Target: YdhG-like domain-containing protein, from Lactobacillaceae
Target sequence: MTTFAQYLAQIDSPTHRDQFAAVLQWVAQQDPQLTGVIKWNQPMFTAHGTFILGFFAAQHHFTVGPEQVIFDQFLPQIKAQSLKHGKKTFQIPFDQPVPYDLLGQLLQATLTLKATTTSFWWRG
Starting binder: SDAFFSEDEERDLIRKMLNALLSNNKEDSEDAKFIRKRARSLLASIDSKSSKEIRRELREIIKYLSGDDRDHASRMLDMFEQ

A model of the two together, with the target as the first chain:
Amino acid sequence: MTTFAQYLAQIDSPTHRDQFAAVLQWVAQQDPQLTGVIKWNQPMFTAHGTFILGFFAAQHHFTVGPEQVIFDQFLPQIKAQSLKHGKKTFQIPFDQPVPYDLLGQLLQATLTLKATTTSFWWRG
Amino acid sequence: SDAFFSEDEERDLIRKMLNALLSNNKEDSEDAKFIRKRARSLLASIDSKSSKEIRRELREIIKYLSGDDRDHASRMLDMFEQ
């Protein structure tokens, strides 16, 4: 995961750094089309040149940012797991189990939605 | 409305965006010079301004970007207004 090495080094807590690195590595392994990149000094994943999922770490949690349409689709499940959320993103506290089933469903739904998309952002 | 980010978290994310603006706009064009000048000025004053003023100034800077970069920066900025 050399793409994210500089970003990860900025996370002060070794425990939080290891947990976040494990999440990014897990995402990278879910589909061979997923490419990890840094944009705006934040980790994100693309597939065939299109945005799939963004992440950023804060002191006590990390934030997951899907496409708006995907966020809206999964909002009931985000609420059912009592995850803090805004209008486009949700948070996973460090030192809490990572909801990999939810993340996997978000990834697959986005990859399916954008399978033939050529624009970076979803247009509708 | 509940603050999704603390003020410290928001400032940290905006500092990262401003540093990315400096890194990504190093060419000798007038737009790139404007972006760099305004990003440096905002970084220097970020701790003395309200969150609303910081967001407004950043939104004015990203108008000088184009295409997917502007759209991405706008989406990141919109997160703070939730």

Every structure here, and every effect on binding, comes from a prediction model's scoring of the interface; nothing has been measured.

### Candidate 1: Asp71→Glu

Residue 71 of the binder sits on its fourth helix. What happens if its side chain keeps its negative charge but grows slightly longer, with Asp71→Glu?

Predicted affinity is higher, so Glu71 joins the parent. Asp71 makes only slight contact with the target's Trp121. Glu71 lies against that tryptophan and also forms a salt bridge with the target's Arg123. The likely reason is reach: the longer side chain brings the same charge to a positively charged partner.

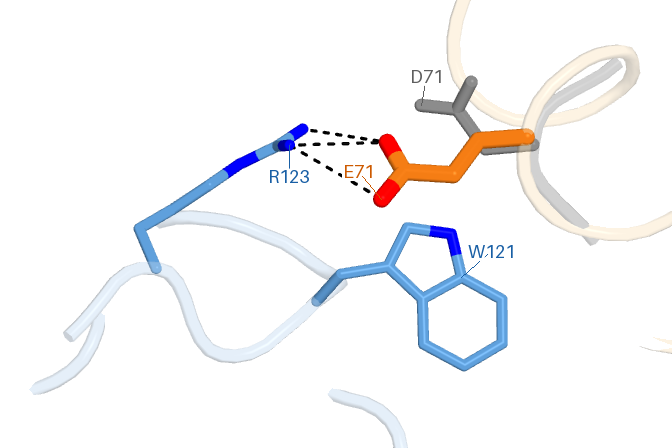
Close-up of Asp71→Glu, with the old side chain in gray, the new one in orange and the target's Trp121 and Arg123 in blue. Dashes in these pictures mark polar contacts in a single prediction; a bond that most other predictions lack is treated as absent in the text.

### Candidate 2: Glu9→Gln

Glu9 is on the binder's first helix. Glutamine has nearly the same shape but no charge. Does Glu9→Gln matter?

The predicted effect is strongly negative, and the parent keeps Glu9. In the parent, Glu9 rests against the target's Ala58 and hydrogen-bonds to the target's His61. With Gln9, the model no longer places the binder with confidence, so there are no new contacts to compare. Losing the negative charge may contribute, but the contacts alone don't account for so large a drop.

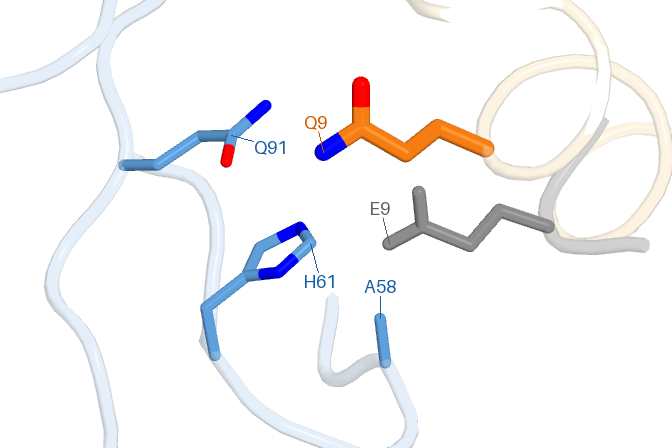
Close-up of Glu9→Gln, with the target's Ala58, His61 and Gln91.

### Candidate 3: Leu13→Tyr, Lys16→Gln and Asp69→Glu

Three replacements arrive together: Leu13→Tyr and Lys16→Gln on the first helix, and Asp69→Glu on the fourth. Is the combination an improvement?

This candidate is predicted to bind more tightly, and all three replacements are carried forward. Tyr13 covers the same target residues as Leu13 did, Gln42 and Phe56. At position 16, the backbone hydrogen bond to the target's Asn41 remains, and the Gln16 side chain adds one to the target's Gln42. Asp69 gives up a salt bridge with the target's Lys39, and Glu69 makes only slight contact with Trp40. The gain belongs to the set, since nothing here separates its members, though the lost salt bridge evidently doesn't prevent it.

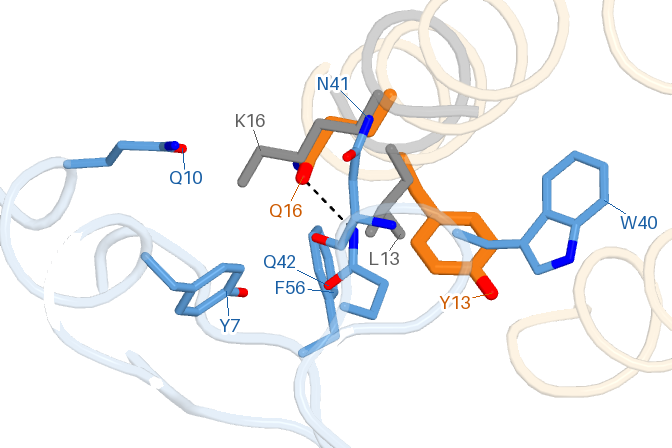
Close-up of Leu13→Tyr and Lys16→Gln, with the target's Tyr7, Gln10, Trp40, Asn41, Gln42 and Phe56.

### Candidate 4: His72→Leu

His72, on the fourth helix, is next. Does a greasy, non-aromatic side chain serve better there, as in His72→Leu?

It ranks worse, and His72 stays. The parent's His72 touches the target's Phe120 and Trp121. Leu72 keeps both and adds Lys39 and Trp40, so a simple tally of neighbors points the wrong way. Elsewhere, the backbone of the binder's Met79 loses its hydrogen bond to the target's Thr89. One possible reason is that leucine, lacking a ring, suits the target's aromatic residues less well.

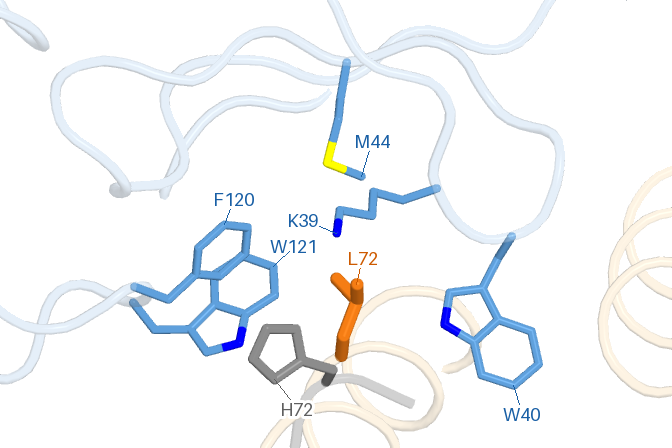
Close-up of His72→Leu, with the target's Lys39, Trp40, Met44, Phe120 and Trp121.

### Candidate 5: Met76→Ile

Met76 lies one helical turn further along the fourth helix. Methionine and isoleucine are both hydrophobic, so is Met76→Ile a harmless exchange?

No: a large predicted loss follows, and the parent retains Met76. Met76 reaches the target's Trp40, Gln42 and Met44, whereas Ile76 touches only Trp40. The binder's Gln16 also loses its side-chain hydrogen bond to Gln42. Isoleucine's shorter, branched side chain probably cannot span the surface that the long, flexible methionine covers.

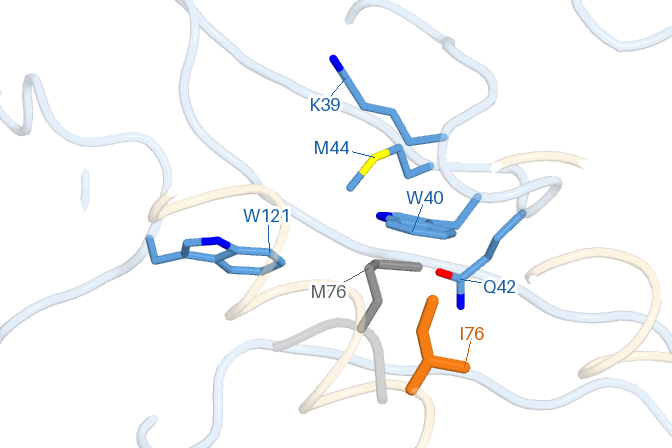
Close-up of Met76→Ile, with the target's Lys39, Trp40, Gln42, Met44 and Trp121.

### Candidate 6: Asp78→Trp

Near the end of the fourth helix, Asp78 is small and negatively charged. What does the largest aromatic side chain do in its place, with Asp78→Trp?

Predicted affinity is far lower, and Asp78 remains in the parent. Asp78 sits against the target's Lys88, a natural neighbor for a negative charge. Once Trp78 is introduced, the model cannot settle on a trustworthy placement of the binder. The replacement removes the charge and adds much bulk, and either could be at fault.

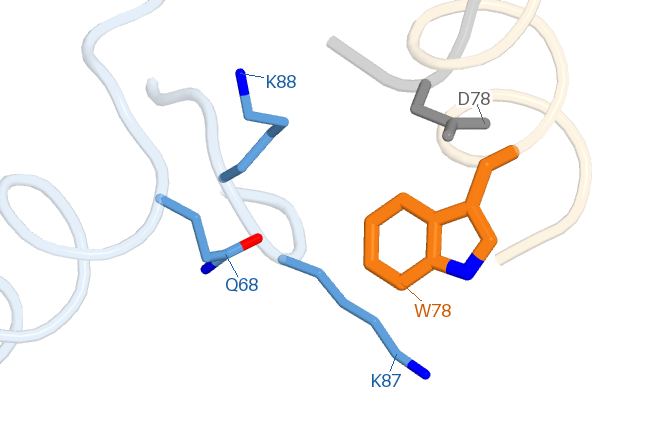
Close-up of Asp78→Trp, with the target's Gln68, Lys87 and Lys88.

### Candidate 7: Phe80→His

Phe80 is in the loop after the fourth helix. Can a smaller, more polar ring do its job, as in Phe80→His?

The predicted effect is positive, and His80 enters the parent. Phe80 contacts the target's Phe56. His80 keeps that contact, adds Thr63 and Thr89, and hydrogen-bonds to Thr63. Histidine is both aromatic and polar, which plausibly suits a spot where a phenylalanine lies beside threonines. The gain comes despite the loss of Glu9's hydrogen bond to His61 and Asp78's contact with Lys88.

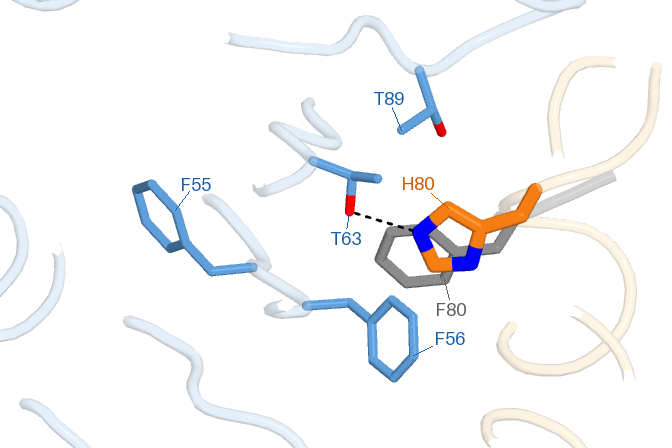
Close-up of Phe80→His, with the target's Phe55, Phe56, Thr63 and Thr89.

### Candidate 8: Phe4→His and Met79→Asn

Phe4 is in the binder's leading loop, and Met79 is at the end of the fourth helix. How does the parent fare when both become polar, through Phe4→His and Met79→Asn?

This pair ranks far worse, and neither replacement is kept. Phe4 nestles among the target's Thr63, His85, Gly86, Thr89, Phe90 and Gln91. His4 retains only the backbone hydrogen bond to Gln91. Met79 touches the target's Phe51 and has a backbone hydrogen bond to Thr89; Asn79 is left with faint contacts. Both sites lose hydrophobic contact, which probably hurts, but their shares of the loss cannot be told apart.

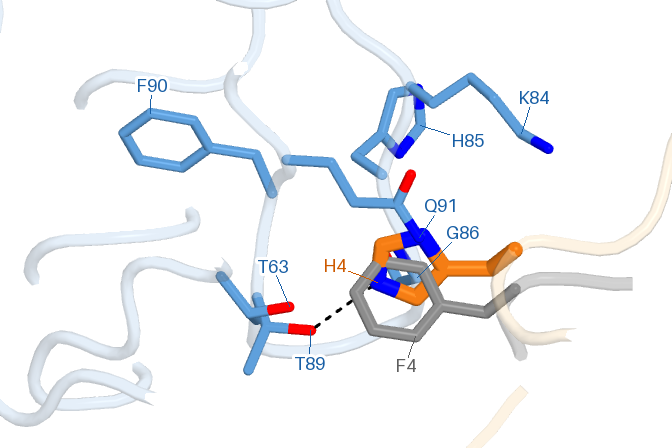
Close-up of Phe4→His, with the target's Thr63, Lys84, His85, Gly86, Thr89, Phe90 and Gln91.

### Candidate 9: Gln16→Lys

Position 16 began as lysine and is now glutamine. What does Gln16→Lys change on its own?

Almost nothing: predicted affinity is about the same, and the parent keeps Gln16. Lys16 loses the side-chain hydrogen bond to the target's Gln42 but gains contact with Phe56. The backbone hydrogen bond to Asn41 is present either way. The two side chains seem to offer roughly equal value here.

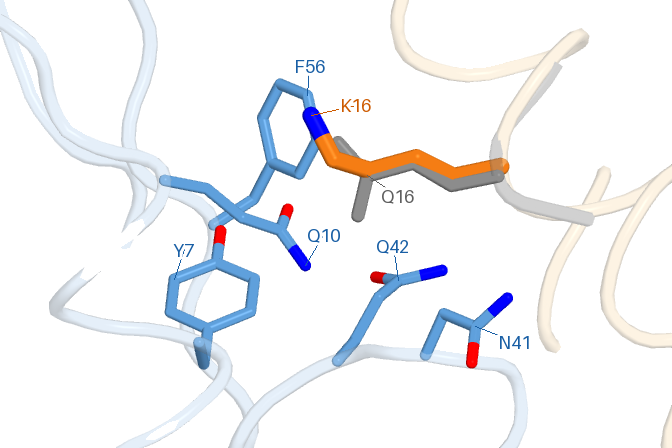
Close-up of Gln16→Lys, with the target's Tyr7, Gln10, Asn41, Gln42 and Phe56.

### Candidate 10: Ala73→Glu

Ala73 is a tiny residue on the fourth helix. Is there room for something longer and charged, as in Ala73→Glu?

Apparently not, for the predicted loss is large and Ala73 stays. Ala73 sits directly against the target's Trp40. With Glu73, the model loses confidence in how the partners fit together. A larger, charged group probably suits neither the space nor the hydrophobic character of this contact.

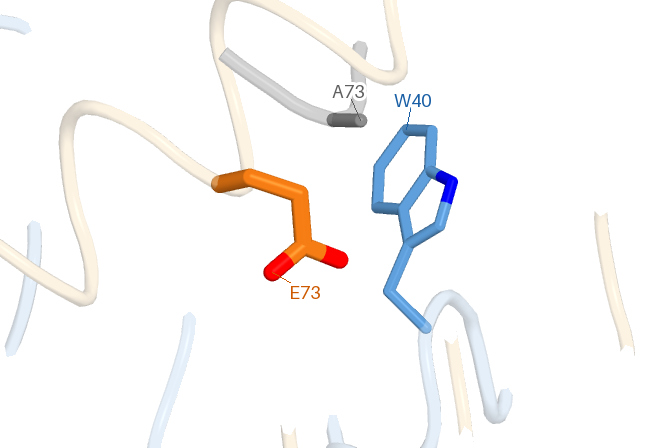
Close-up of Ala73→Glu, with the target's Trp40.

### Candidate 11: Phe4→Tyr and Met79→Asp

Positions 4 and 79 change together again, this time to Phe4→Tyr and Met79→Asp. Tyrosine keeps the aromatic ring, and aspartate brings a negative charge. Is this pair easier to accommodate?

It is predicted to bind much more weakly, and both replacements are dropped. Yet Tyr4 keeps most of Phe4's neighbors and adds hydrogen bonds to the target's Thr89 and Phe90, while Asp79 forms a salt bridge with Lys88. Against that, Met79's contact with Phe51 and its backbone hydrogen bond to Thr89 disappear, as does His80's hydrogen bond to Thr63. Losing the hydrophobic side chain at 79 may matter, but the pair doesn't isolate it.

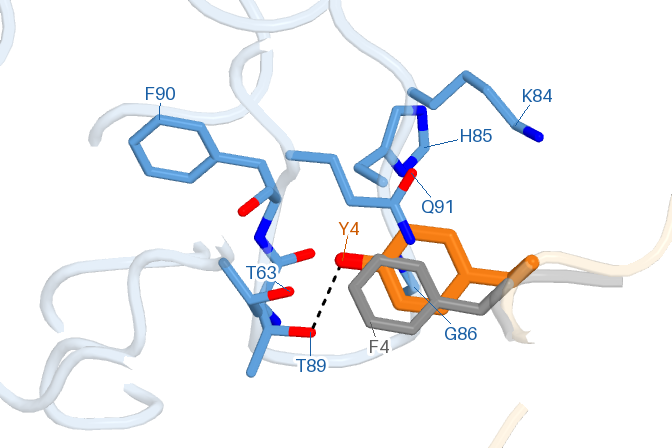
Close-up of Phe4→Tyr, with the target's Thr63, Lys84, His85, Gly86, Thr89, Phe90 and Gln91.

### Candidate 12: His72→Phe

Position 72 returns, now with a ring that is fully hydrophobic. Where does His72→Phe leave the parent?

Predicted affinity rises, and Phe72 is carried forward. His72 touches the target's Phe120 and Trp121; Phe72 keeps both and extends to Lys39, Trp40 and Met44. A side chain both aromatic and hydrophobic seems well matched to this largely greasy, ring-rich patch.

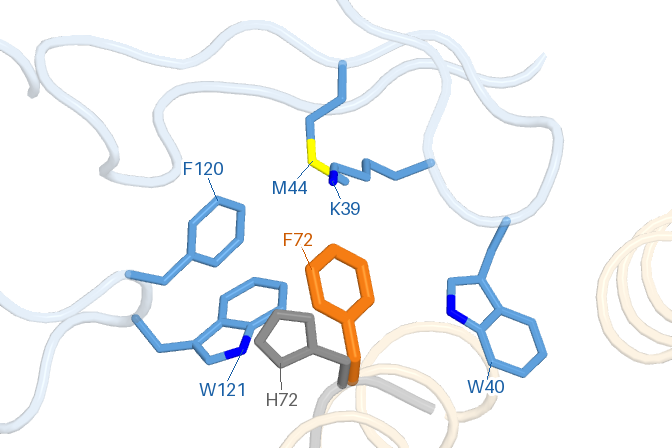
Close-up of His72→Phe, with the target's Lys39, Trp40, Met44, Phe120 and Trp121.

### Candidate 13: Tyr13→Leu

Tyr13 arrived as part of a set of three. If Tyr13→Leu reverses it alone, is anything lost?

Yes, this candidate ranks worse, so Tyr13 stays. Tyr13 contacts the target's Gln42 and Phe56, but Leu13 holds only Phe56. Gln16 also loses its hydrogen bond to Gln42, although His80 gains one there. The larger aromatic side chain probably covers this part of the target better.

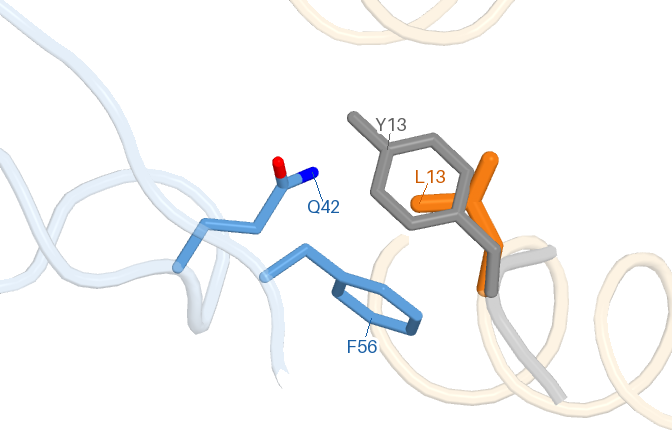
Close-up of Tyr13→Leu, with the target's Gln42 and Phe56.

### Candidate 14: Met17→Val

Met17 is on the first helix. Does trimming it to a shorter hydrophobic residue, with Met17→Val, cost anything?

The predicted effect is close to nil, and the parent keeps Met17. Both side chains rest against the target's Trp40. Elsewhere, the binder's Leu65 loses its contact with Trp40 while Phe5 gains one with His61. Hydrophobic contact at 17 seems to matter more than exact length.

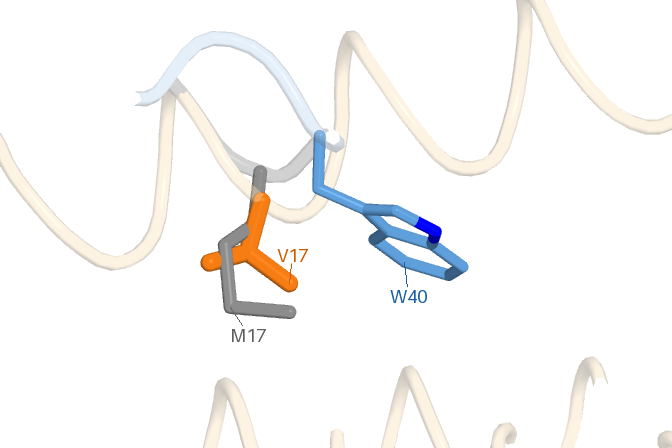
Close-up of Met17→Val, with the target's Trp40.

### Candidate 15: Asp2→Glu

Asp2 lies in the leading loop. Lengthening an acid is the same kind of change tried at position 71. Does Asp2→Glu have a similar effect?

It leaves predicted affinity essentially unchanged, and Asp2 remains. Before and after, the side chain only grazes the target's Lys84. The extra length brings no firmer contact, which fits the flat result.

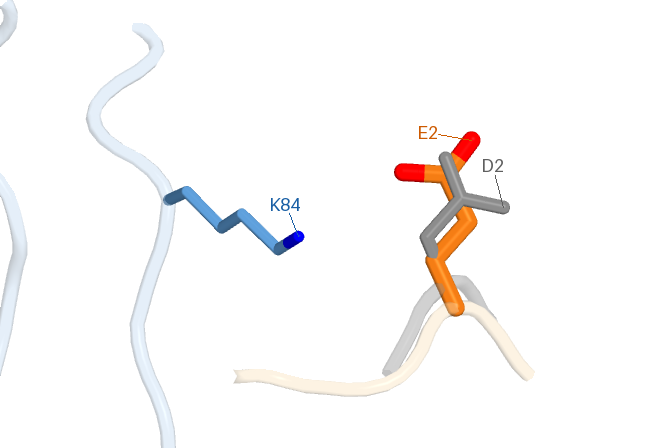
Close-up of Asp2→Glu, with the target's Lys84.

### Candidate 16: Phe5→Leu and Glu9→Asp

Phe5→Leu trims a ring in the leading loop, while Glu9→Asp shortens an acid on the first helix but keeps its charge. What do they do together?

The pair brings a predicted gain, and both replacements join the parent. Leu5 keeps Phe5's contact with the target's Phe56 but gives up Thr63. Asp9 still rests against Ala58, and its side chain now hydrogen-bonds to the backbone of Gln59. That new bond may help, but the pair doesn't show which replacement is responsible.

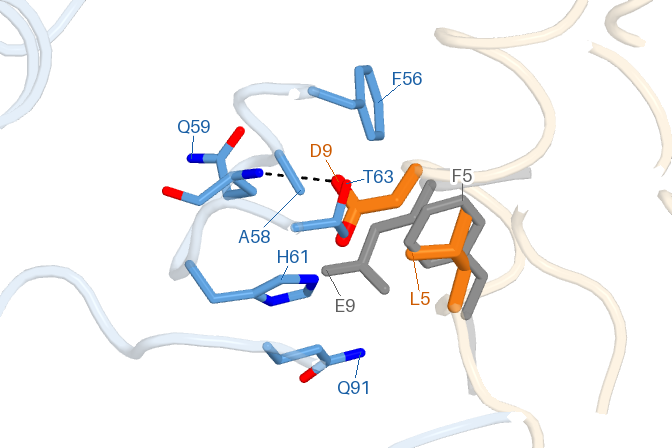
Close-up of Phe5→Leu and Glu9→Asp, with the target's Phe56, Ala58, Gln59, His61, Thr63 and Gln91.

### What this target wants from a binder

The last parent is the best design overall, predicted to bind far more tightly than the starting binder. It carries Leu5, Asp9, Tyr13, Gln16, Glu69, Glu71, Phe72 and His80.

Final binder: SDAFLSEDDERDYIRQMLNALLSNNKEDSEDAKFIRKRARSLLASIDSKSSKEIRRELREIIKYLSGDEREFASRMLDMHEQ

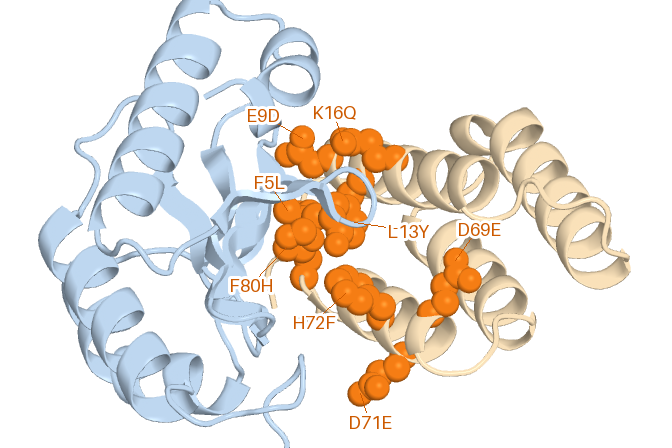
The whole final complex, with the target in pale blue, the binder in pale orange and the side chains that differ from the start as orange spheres.

The predictions favor hydrophobic cover over the target's Trp40, shared by the binder's Met17, Ala20, Leu21, Leu65, Phe72, Ala73 and Met76. Position 72 does best with phenylalanine, ahead of histidine and leucine. Position 76 favors methionine over isoleucine, 73 should not become glutamate, and 17 accepts methionine or valine. Beside this patch, tyrosine is preferred to leucine at 13, while 16 takes glutamine or lysine equally well.

At the edges, polarity and charge help when they meet a suitable partner: Glu71 with the target's Arg123, and His80 with Thr63. Position 9 appears to need an acid, since neutral glutamine fares badly; aspartate looks at least acceptable, though it was tried only alongside Leu5. Phe4 and Met79 are best left alone, because both pairs of replacements there fail badly, though neither position was tested singly. Tryptophan at 78 is also best avoided.

Finally, a longer list of contacts is no guarantee of a better prediction, as Leu72 shows.